# Mutations in a minibinder against antitermination protein Q

The target was antitermination protein Q from Xenorhabdus.

Target sequence: MDKPKLAWVLYCYAHSLDYRYQVEICEYLWGGFLAGQTNRRLSIKVSTRLKGLVWLAVQQRAKGCRSENFLSYTRSELASLTGVSLYNWKNNYAAHWIALVELCENMDREALQDIIRLRIKQKSDHDL

Starting binder sequence: MKRKLEQLVDAAFAYLGFRGNGEPEIPEDSEIPRDWTLEQYLEEFSRLVKEVLEEVGAKALFQ

Computed backbone of the complex, before any changes:
């Protein structure tokens, strides 16, 4: 089980709040985001804001895993936290936010599947 | 320890199955109840993650 998936499981499900887990998770997700980009010419300003949004997407996903009463961030809240107008958010960030949310869902699914794969070590006592 | 790992895997299976389609996938020989809510399966999974994986994570990430 690789380090980012282990960090994800511990952060999301065991409430392990060490910043090093956050770093592992965010670096993994940012790398995945960049790999999925069809346009590699994001401005430094947009890029910097999107890096901040990675952590928000992680926190939203982690809270959604833990509670039926969790409410997702609204568009207005996300624009405010990012420091842009709602118009700017819609035009320059919303699609990227959706991609980040999807990356988090994929990471979560993959991490849980890695745990389930630990059962593959069910062995027969038949051979040496 | 090996029993705890099996319990962790079973809890992951039940939680993921229930979260995905509302039907927990629980092995016939597992002691995990079949009639829990999603939140109850999550809580058991979370407990086992902490119990089984927390020390491994600390060694892997903090050395």
């Amino acid at each position: 089980m690789d380090k980012p998936k282990l960090a994800w499981v511990l952060y999301c499900y065991a409430h392990s709040l060490d910043y090093r887990y956050q770093v592992e998770i965010c670096e993994y997700l940012w790398g995945g985001f960049l790999a999925g980009q069809t346009n590699r010419r994001l401005s430094i300003k947009v890029s910097t804001r999107l890096k901040g949004l990675v952590w928000l997407a992680v926190q939203q996903r982690a809270k959604g895993c833990r509670s039926e009463n969790f409410l997702s961030y609204t568009r207005s809240e996300l624009a405010s936290l990012t420091g842009v107008s709602l118009y700017n958010w819609k035009n320059n960030y919303a699609a990227h936010w959706i991609a980040l949310v999807e990356l988090c869902e994929n990471m979560d699914r993959e991490a849980l599947q890695d745990i389930i794969r630990l059962r593959i070590k069910q062995k027969s006592d038949h051979d040496l | 320890m090996k029993r705890k790992l099996e319990q962790l895997v079973d809890a992951a299976f039940a939680y993921l199955g229930f979260r995905g389609n509302g039907e927990p996938e629980i092995p016939e020989d597992s002691e995990i109840p079949r009639d829990w809510t999603l939140e109850q399966y999550l809580e058991e999974f979370s407990r086992l993650v902490k119990e089984v994986l927390e020390e491994v994570g600390a060694k892997a990430l903090f050395q």

Every structure described here, and every gain, loss or tie, was estimated by computation rather than measured.

## 1. L42P

The L42P candidate was predicted to bind less strongly than the template, meaning the best design so far, here the starting binder. In the binder's second helix, Leu42 had packed against target Tyr13, Cys65 and Arg66. With proline, the complex could not be modelled reliably. Proline lacks a backbone amide hydrogen and probably disrupted the helix. Leucine stayed.

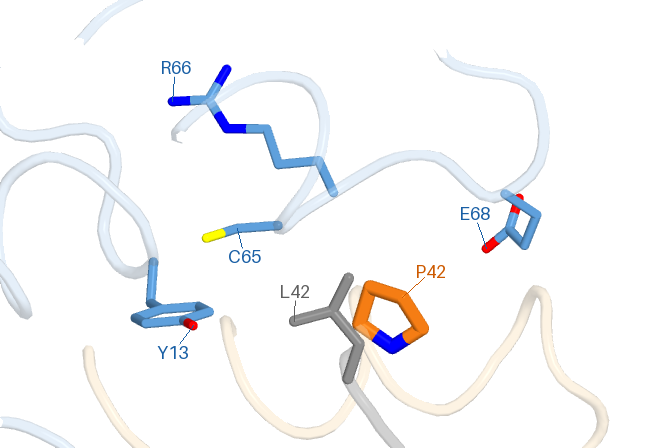
L42P, with the old side chain in gray, the new one in orange, and target Tyr13, Cys65, Arg66 and Glu68 in blue. In every panel, a dashed line is a polar contact in that particular model; the description keeps to bonds found in a majority of the models.

## 2. F62W

The computed verdict on F62W was that it made little difference. Phe62, in the binder's closing loop, had rested against target Asp18, Arg20 and Tyr21. Tryptophan kept only Arg20, and binder Leu61 lost target Glu24. The larger ring offered no advantage and was not kept.

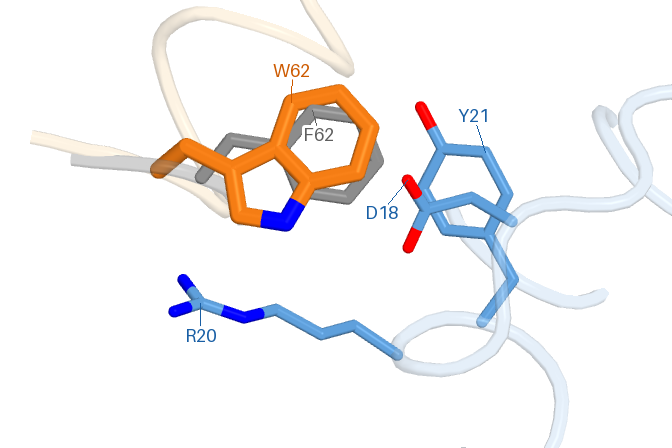
F62W beside target Asp18, Arg20 and Tyr21.

## 3. S46K

If tested, S46K was expected to come out level with the template. Ser46, in the binder's second helix, had hydrogen-bonded to the backbone of target Tyr13. Lysine preserved the packing against Tyr13 but bonded to the backbone of target Arg66, plausibly an even trade. Serine remained.

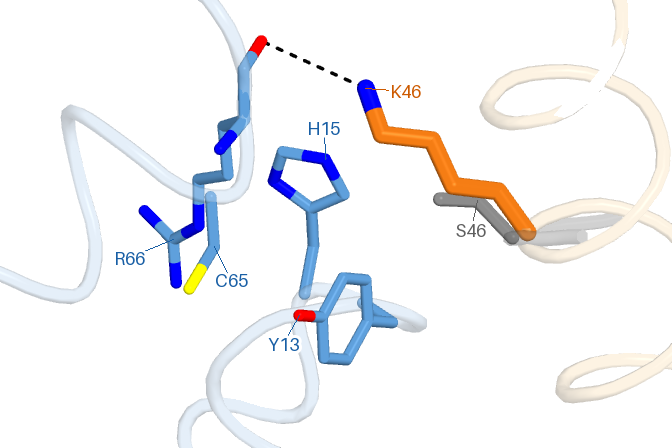
S46K with target Tyr13, His15, Cys65 and Arg66.

## 4. D10Y

With D10Y, the binder was predicted to hold the target about as strongly as before. Asp10, in its first helix, had formed a salt bridge with target Arg119, whereas tyrosine found no lasting partner. The bridge apparently contributed little, as often happens when water competes for both charges. The template stood.

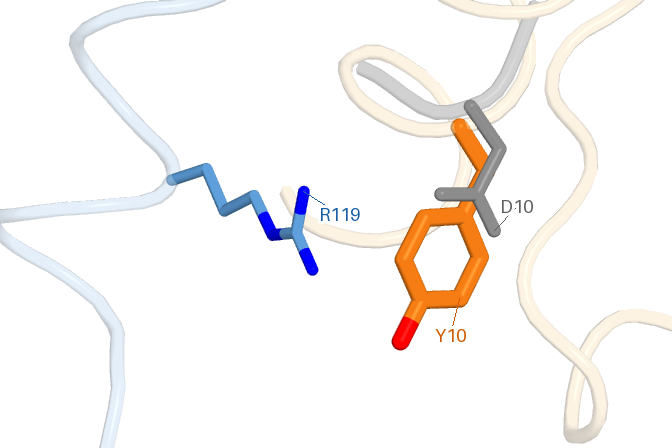
D10Y and target Arg119.

## 5. D10S

D10S seemed not to matter for modelled binding and was set aside. Serine also gave up the bridge to target Arg119, which now paired with binder Asp29. That may have compensated, although tyrosine had tied without such help.

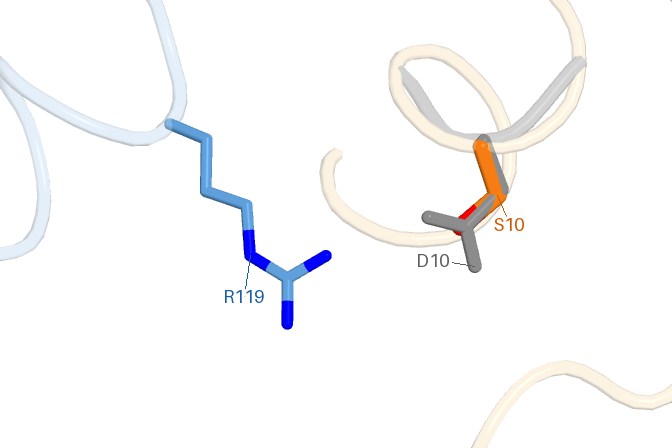
D10S near target Arg119.

## 6. D10Q

In the predictions, the D10Q candidate seemed to bind about as strongly as the template. Uncharged glutamine made no persistent target contact. Binder Asp10 stayed, but ties with such different replacements suggested that its salt bridge was dispensable.

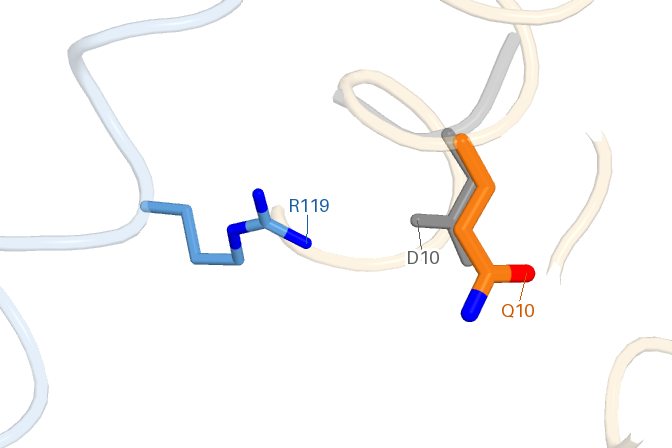
D10Q shown with target Arg119.

## 7. E6I

For E6I, the predicted effect was inconsequential. Glu6, in the binder's first helix, had only grazed target Arg119 and Gln122. Isoleucine merely brushed Arg119, which again paired with binder Asp29. A hydrophobic side chain probably buried too little surface here to help, and the mutation was dropped.

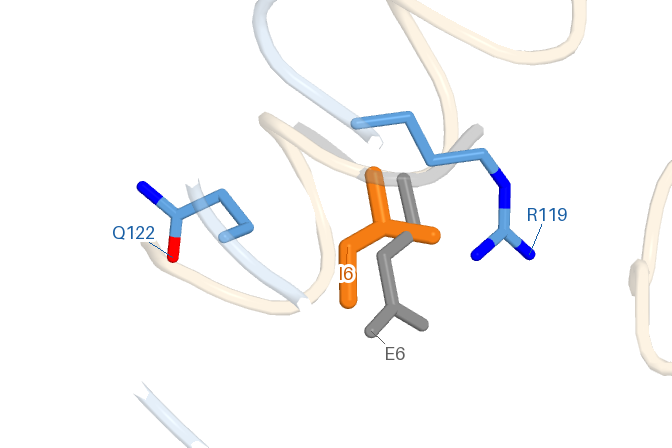
E6I beside target Arg119 and Gln122.

## 8. E39Q

E39Q was expected to tie with the template in a test. Glu39, in the binder's second helix, had lain just within reach of target Glu68, and glutamine made similarly faint contact with target Arg66. Any repulsion between the glutamates was presumably weak. The template was unchanged.

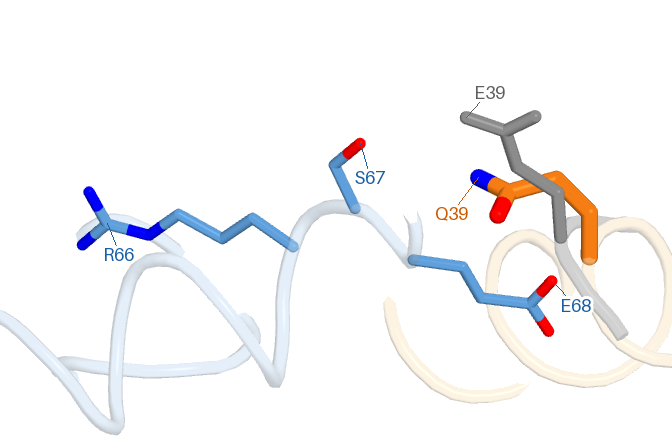
E39Q with target Arg66, Ser67 and Glu68.

## 9. V9I

Introducing V9I was predicted to leave binding much as it was. Val9, in the binder's first helix, had sat against target Ile116 and Arg119. Isoleucine also reached target Ile115 and Leu118, while binder Val49 picked up target Leu10. The added contacts did not explain the tie, and valine stayed.

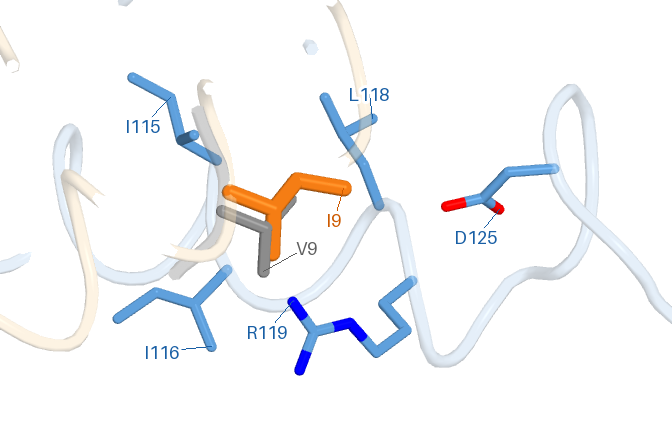
V9I among target Ile115, Ile116, Leu118 and Arg119.

## 10. F13A

F13A seemed to help predicted binding, and this candidate became the template. Phe13, in the binder's first helix, had packed against target Ile116, and alanine did too, so the contacts alone did not explain the gain. Perhaps a methyl group let the helix settle more comfortably than a bulky ring had. Alanine also favors helix formation.

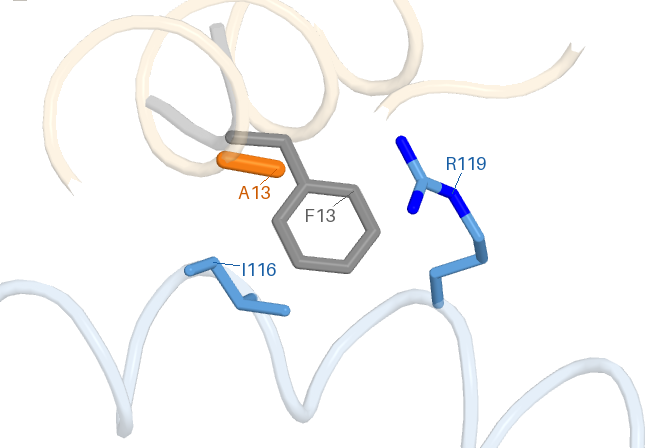
F13A near target Ile116 and Arg119.

## 11. E54L/A60L

As modelled, the E54L/A60L candidate seemed to bind about as strongly as the F13A template. Both mutations lay in the binder's second helix. Glu54 had skimmed target Leu10 and Ser16, and leucine added only a light touch on target Ala14. Binder Ala60 had grazed target Lys3 and Leu6, whereas Leu60 packed against Leu6, now joined by binder Leu61. The extra hydrophobic contact brought no net benefit, and neither mutation was kept.

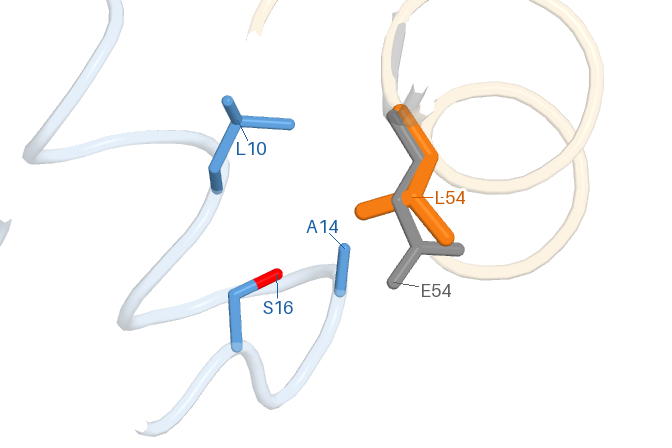
E54L with target Leu10, Ala14 and Ser16.

## 12. F62L

The computed verdict on F62L was favorable, and it joined F13A in the template. Just before this mutation, binder Phe62 had contacted target Arg20 and Tyr21. Leucine kept both, reached target Asp18 and hydrogen-bonded through its own backbone to Arg20. Binder Leu61 also gained target Leu6. A smaller, branched side chain may have seated the loop better than either aromatic ring.

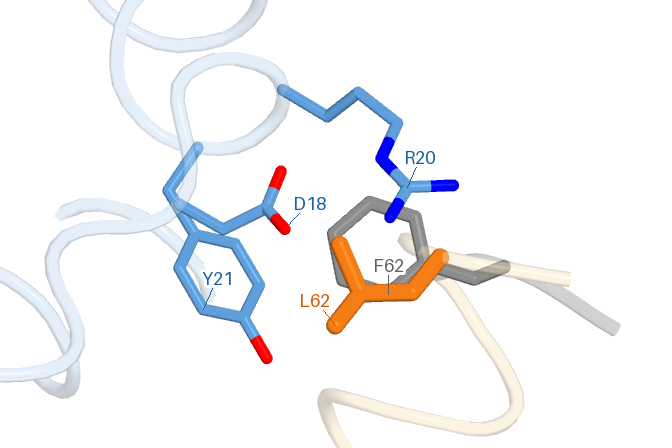
F62L against target Asp18, Arg20 and Tyr21.

## 13. L16W

Put to a test, L16W was expected to fall behind the template. Leu16, in the binder's first helix, had rested on target Leu112. Tryptophan spread across target Arg109, Leu112, Gln113 and Ile116, and binder Val49 gained target Ala14. However, binder Tyr15 lost Leu112, suggesting that the large ring won its contacts by disturbing a neighbor's fit. Leucine was retained.

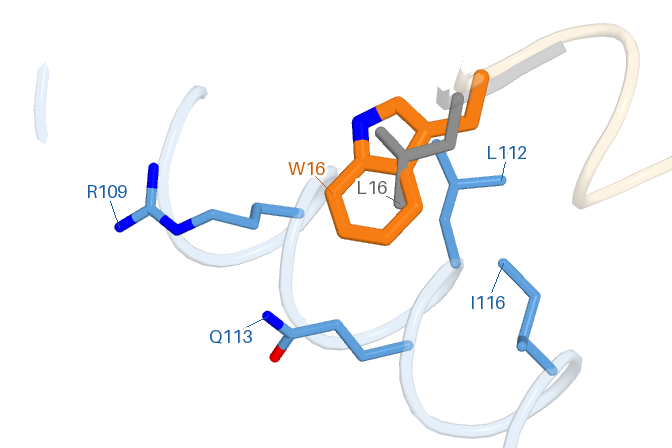
L16W with target Arg109, Leu112, Gln113 and Ile116.

## 14. R3T/G20E

With R3T/G20E, the binder was predicted to hold the target more strongly, and both mutations entered the template. Neither original residue had made stable target contact. Binder Thr3, in a loop, only brushed target Gln122, while Glu20, in the first helix, formed a salt bridge with target Arg109. That bridge was a plausible cause, as was replacing a flexible helical glycine, but neither mutation was tried alone, so the credit could not be assigned.

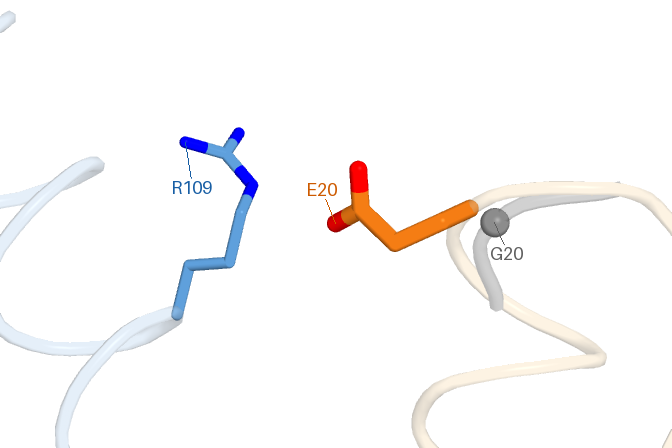
G20E and target Arg109.

## 15. F45L

F45L appeared to have little bearing on computed binding. Phe45, in the binder's second helix, had spanned target Tyr13, Leu112 and Ile115, but the smaller leucine reached only Tyr13. Binder Leu16 lost target Ile116, and binder Arg19 lost its hydrogen bond to Tyr13, while binder Leu42 gained target Cys65. Why the losses were tolerated was unclear. Phenylalanine stayed.

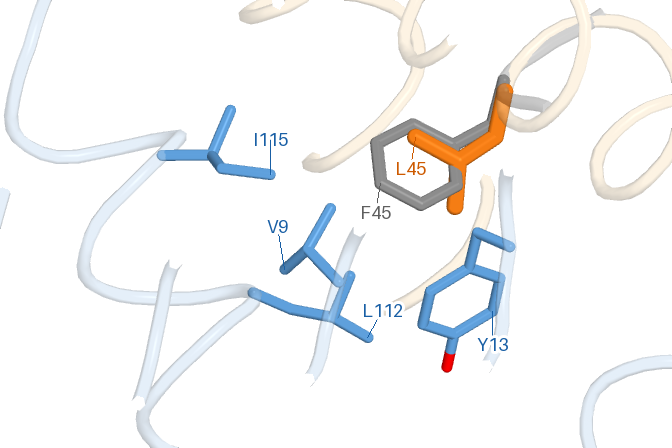
F45L among target Val9, Tyr13, Leu112 and Ile115.

## 16. L42Y/G57L

In the predictions, the L42Y/G57L candidate seemed to bind less strongly than the template and was not kept. Both mutations lay in the binder's second helix. Leu42 had packed against target Tyr13 and Arg66. Tyrosine added target Cys65 and hydrogen bonds to target His15 and the backbone of Cys12. Binder Gly57 had skimmed target Leu6, Leu10 and Tyr21, whereas leucine packed against Leu6 and Leu10.

Elsewhere, binder Leu38 gained target Ser67 and Glu68, and binder Glu39 formed a salt bridge with Arg66. Yet binder Val9 lost target Ile115, and binder Leu53 and Leu61 both lost Leu6. The added bulk may have displaced better packing, though neither mutation could be blamed individually.

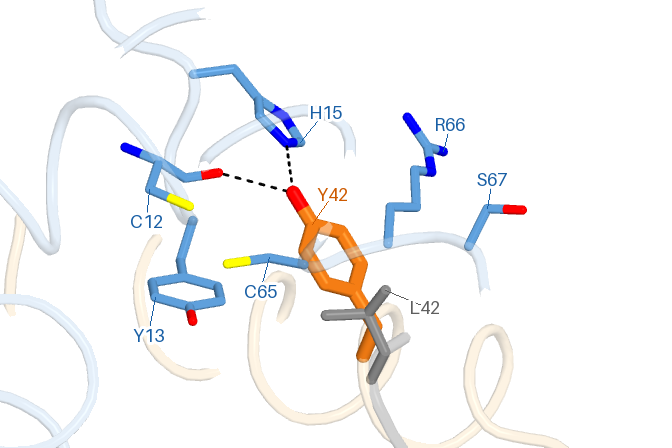
L42Y with target Cys12, Tyr13, His15, Cys65 and Arg66.

## The best design and what the target wanted

The best design carried R3T/F13A/G20E/F62L and was predicted to bind far better than the start, with a confidently modelled interface.

Final binder sequence: MKTKLEQLVDAAAAYLGFRENGEPEIPEDSEIPRDWTLEQYLEEFSRLVKEVLEEVGAKALLQ

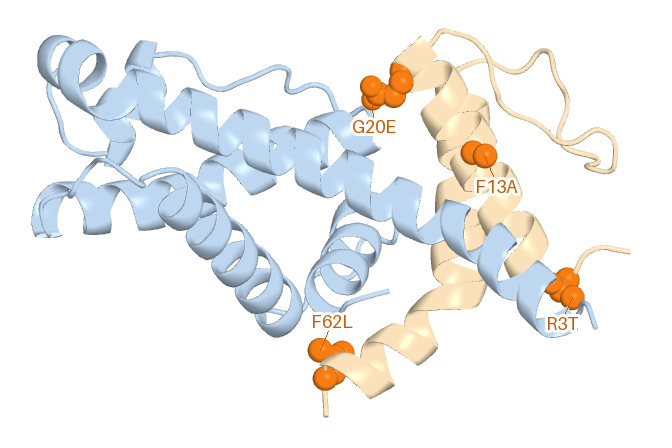
The final complex, with the target in pale blue, the binder in pale orange and the R3T/F13A/G20E/F62L side chains as orange spheres.

The predictions favored a hydrophobic face with complementary charges beside it. On the binder's first helix, Leu8, Val9, Ala12, Ala13, Tyr15 and Leu16 covered target Leu112, Ile115 and Ile116. Alanine was preferred to phenylalanine at position 13, and leucine to tryptophan at 16. Binder Arg19 and Glu20 paired with target Asp108 and Arg109, respectively, although Glu20 was only assessed together with Thr3. The charge at binder position 10 appeared optional.

On the binder's second helix, Leu42, Phe45 and Val49 gathered around target Tyr13, with leucine also tolerated at 45 and either serine or lysine supplying a hydrogen bond at 46. Further along, binder Leu53 and Leu61 covered target Leu6. At binder position 62, leucine was favored over aromatic rings against target Asp18, Arg20 and Tyr21.

The predictions argued against proline at binder position 42, tryptophan at 16 and the L42Y/G57L pair. Overall, they favored side chains that fitted alongside the existing packing, and extra contacts alone were a poor guide to improvement.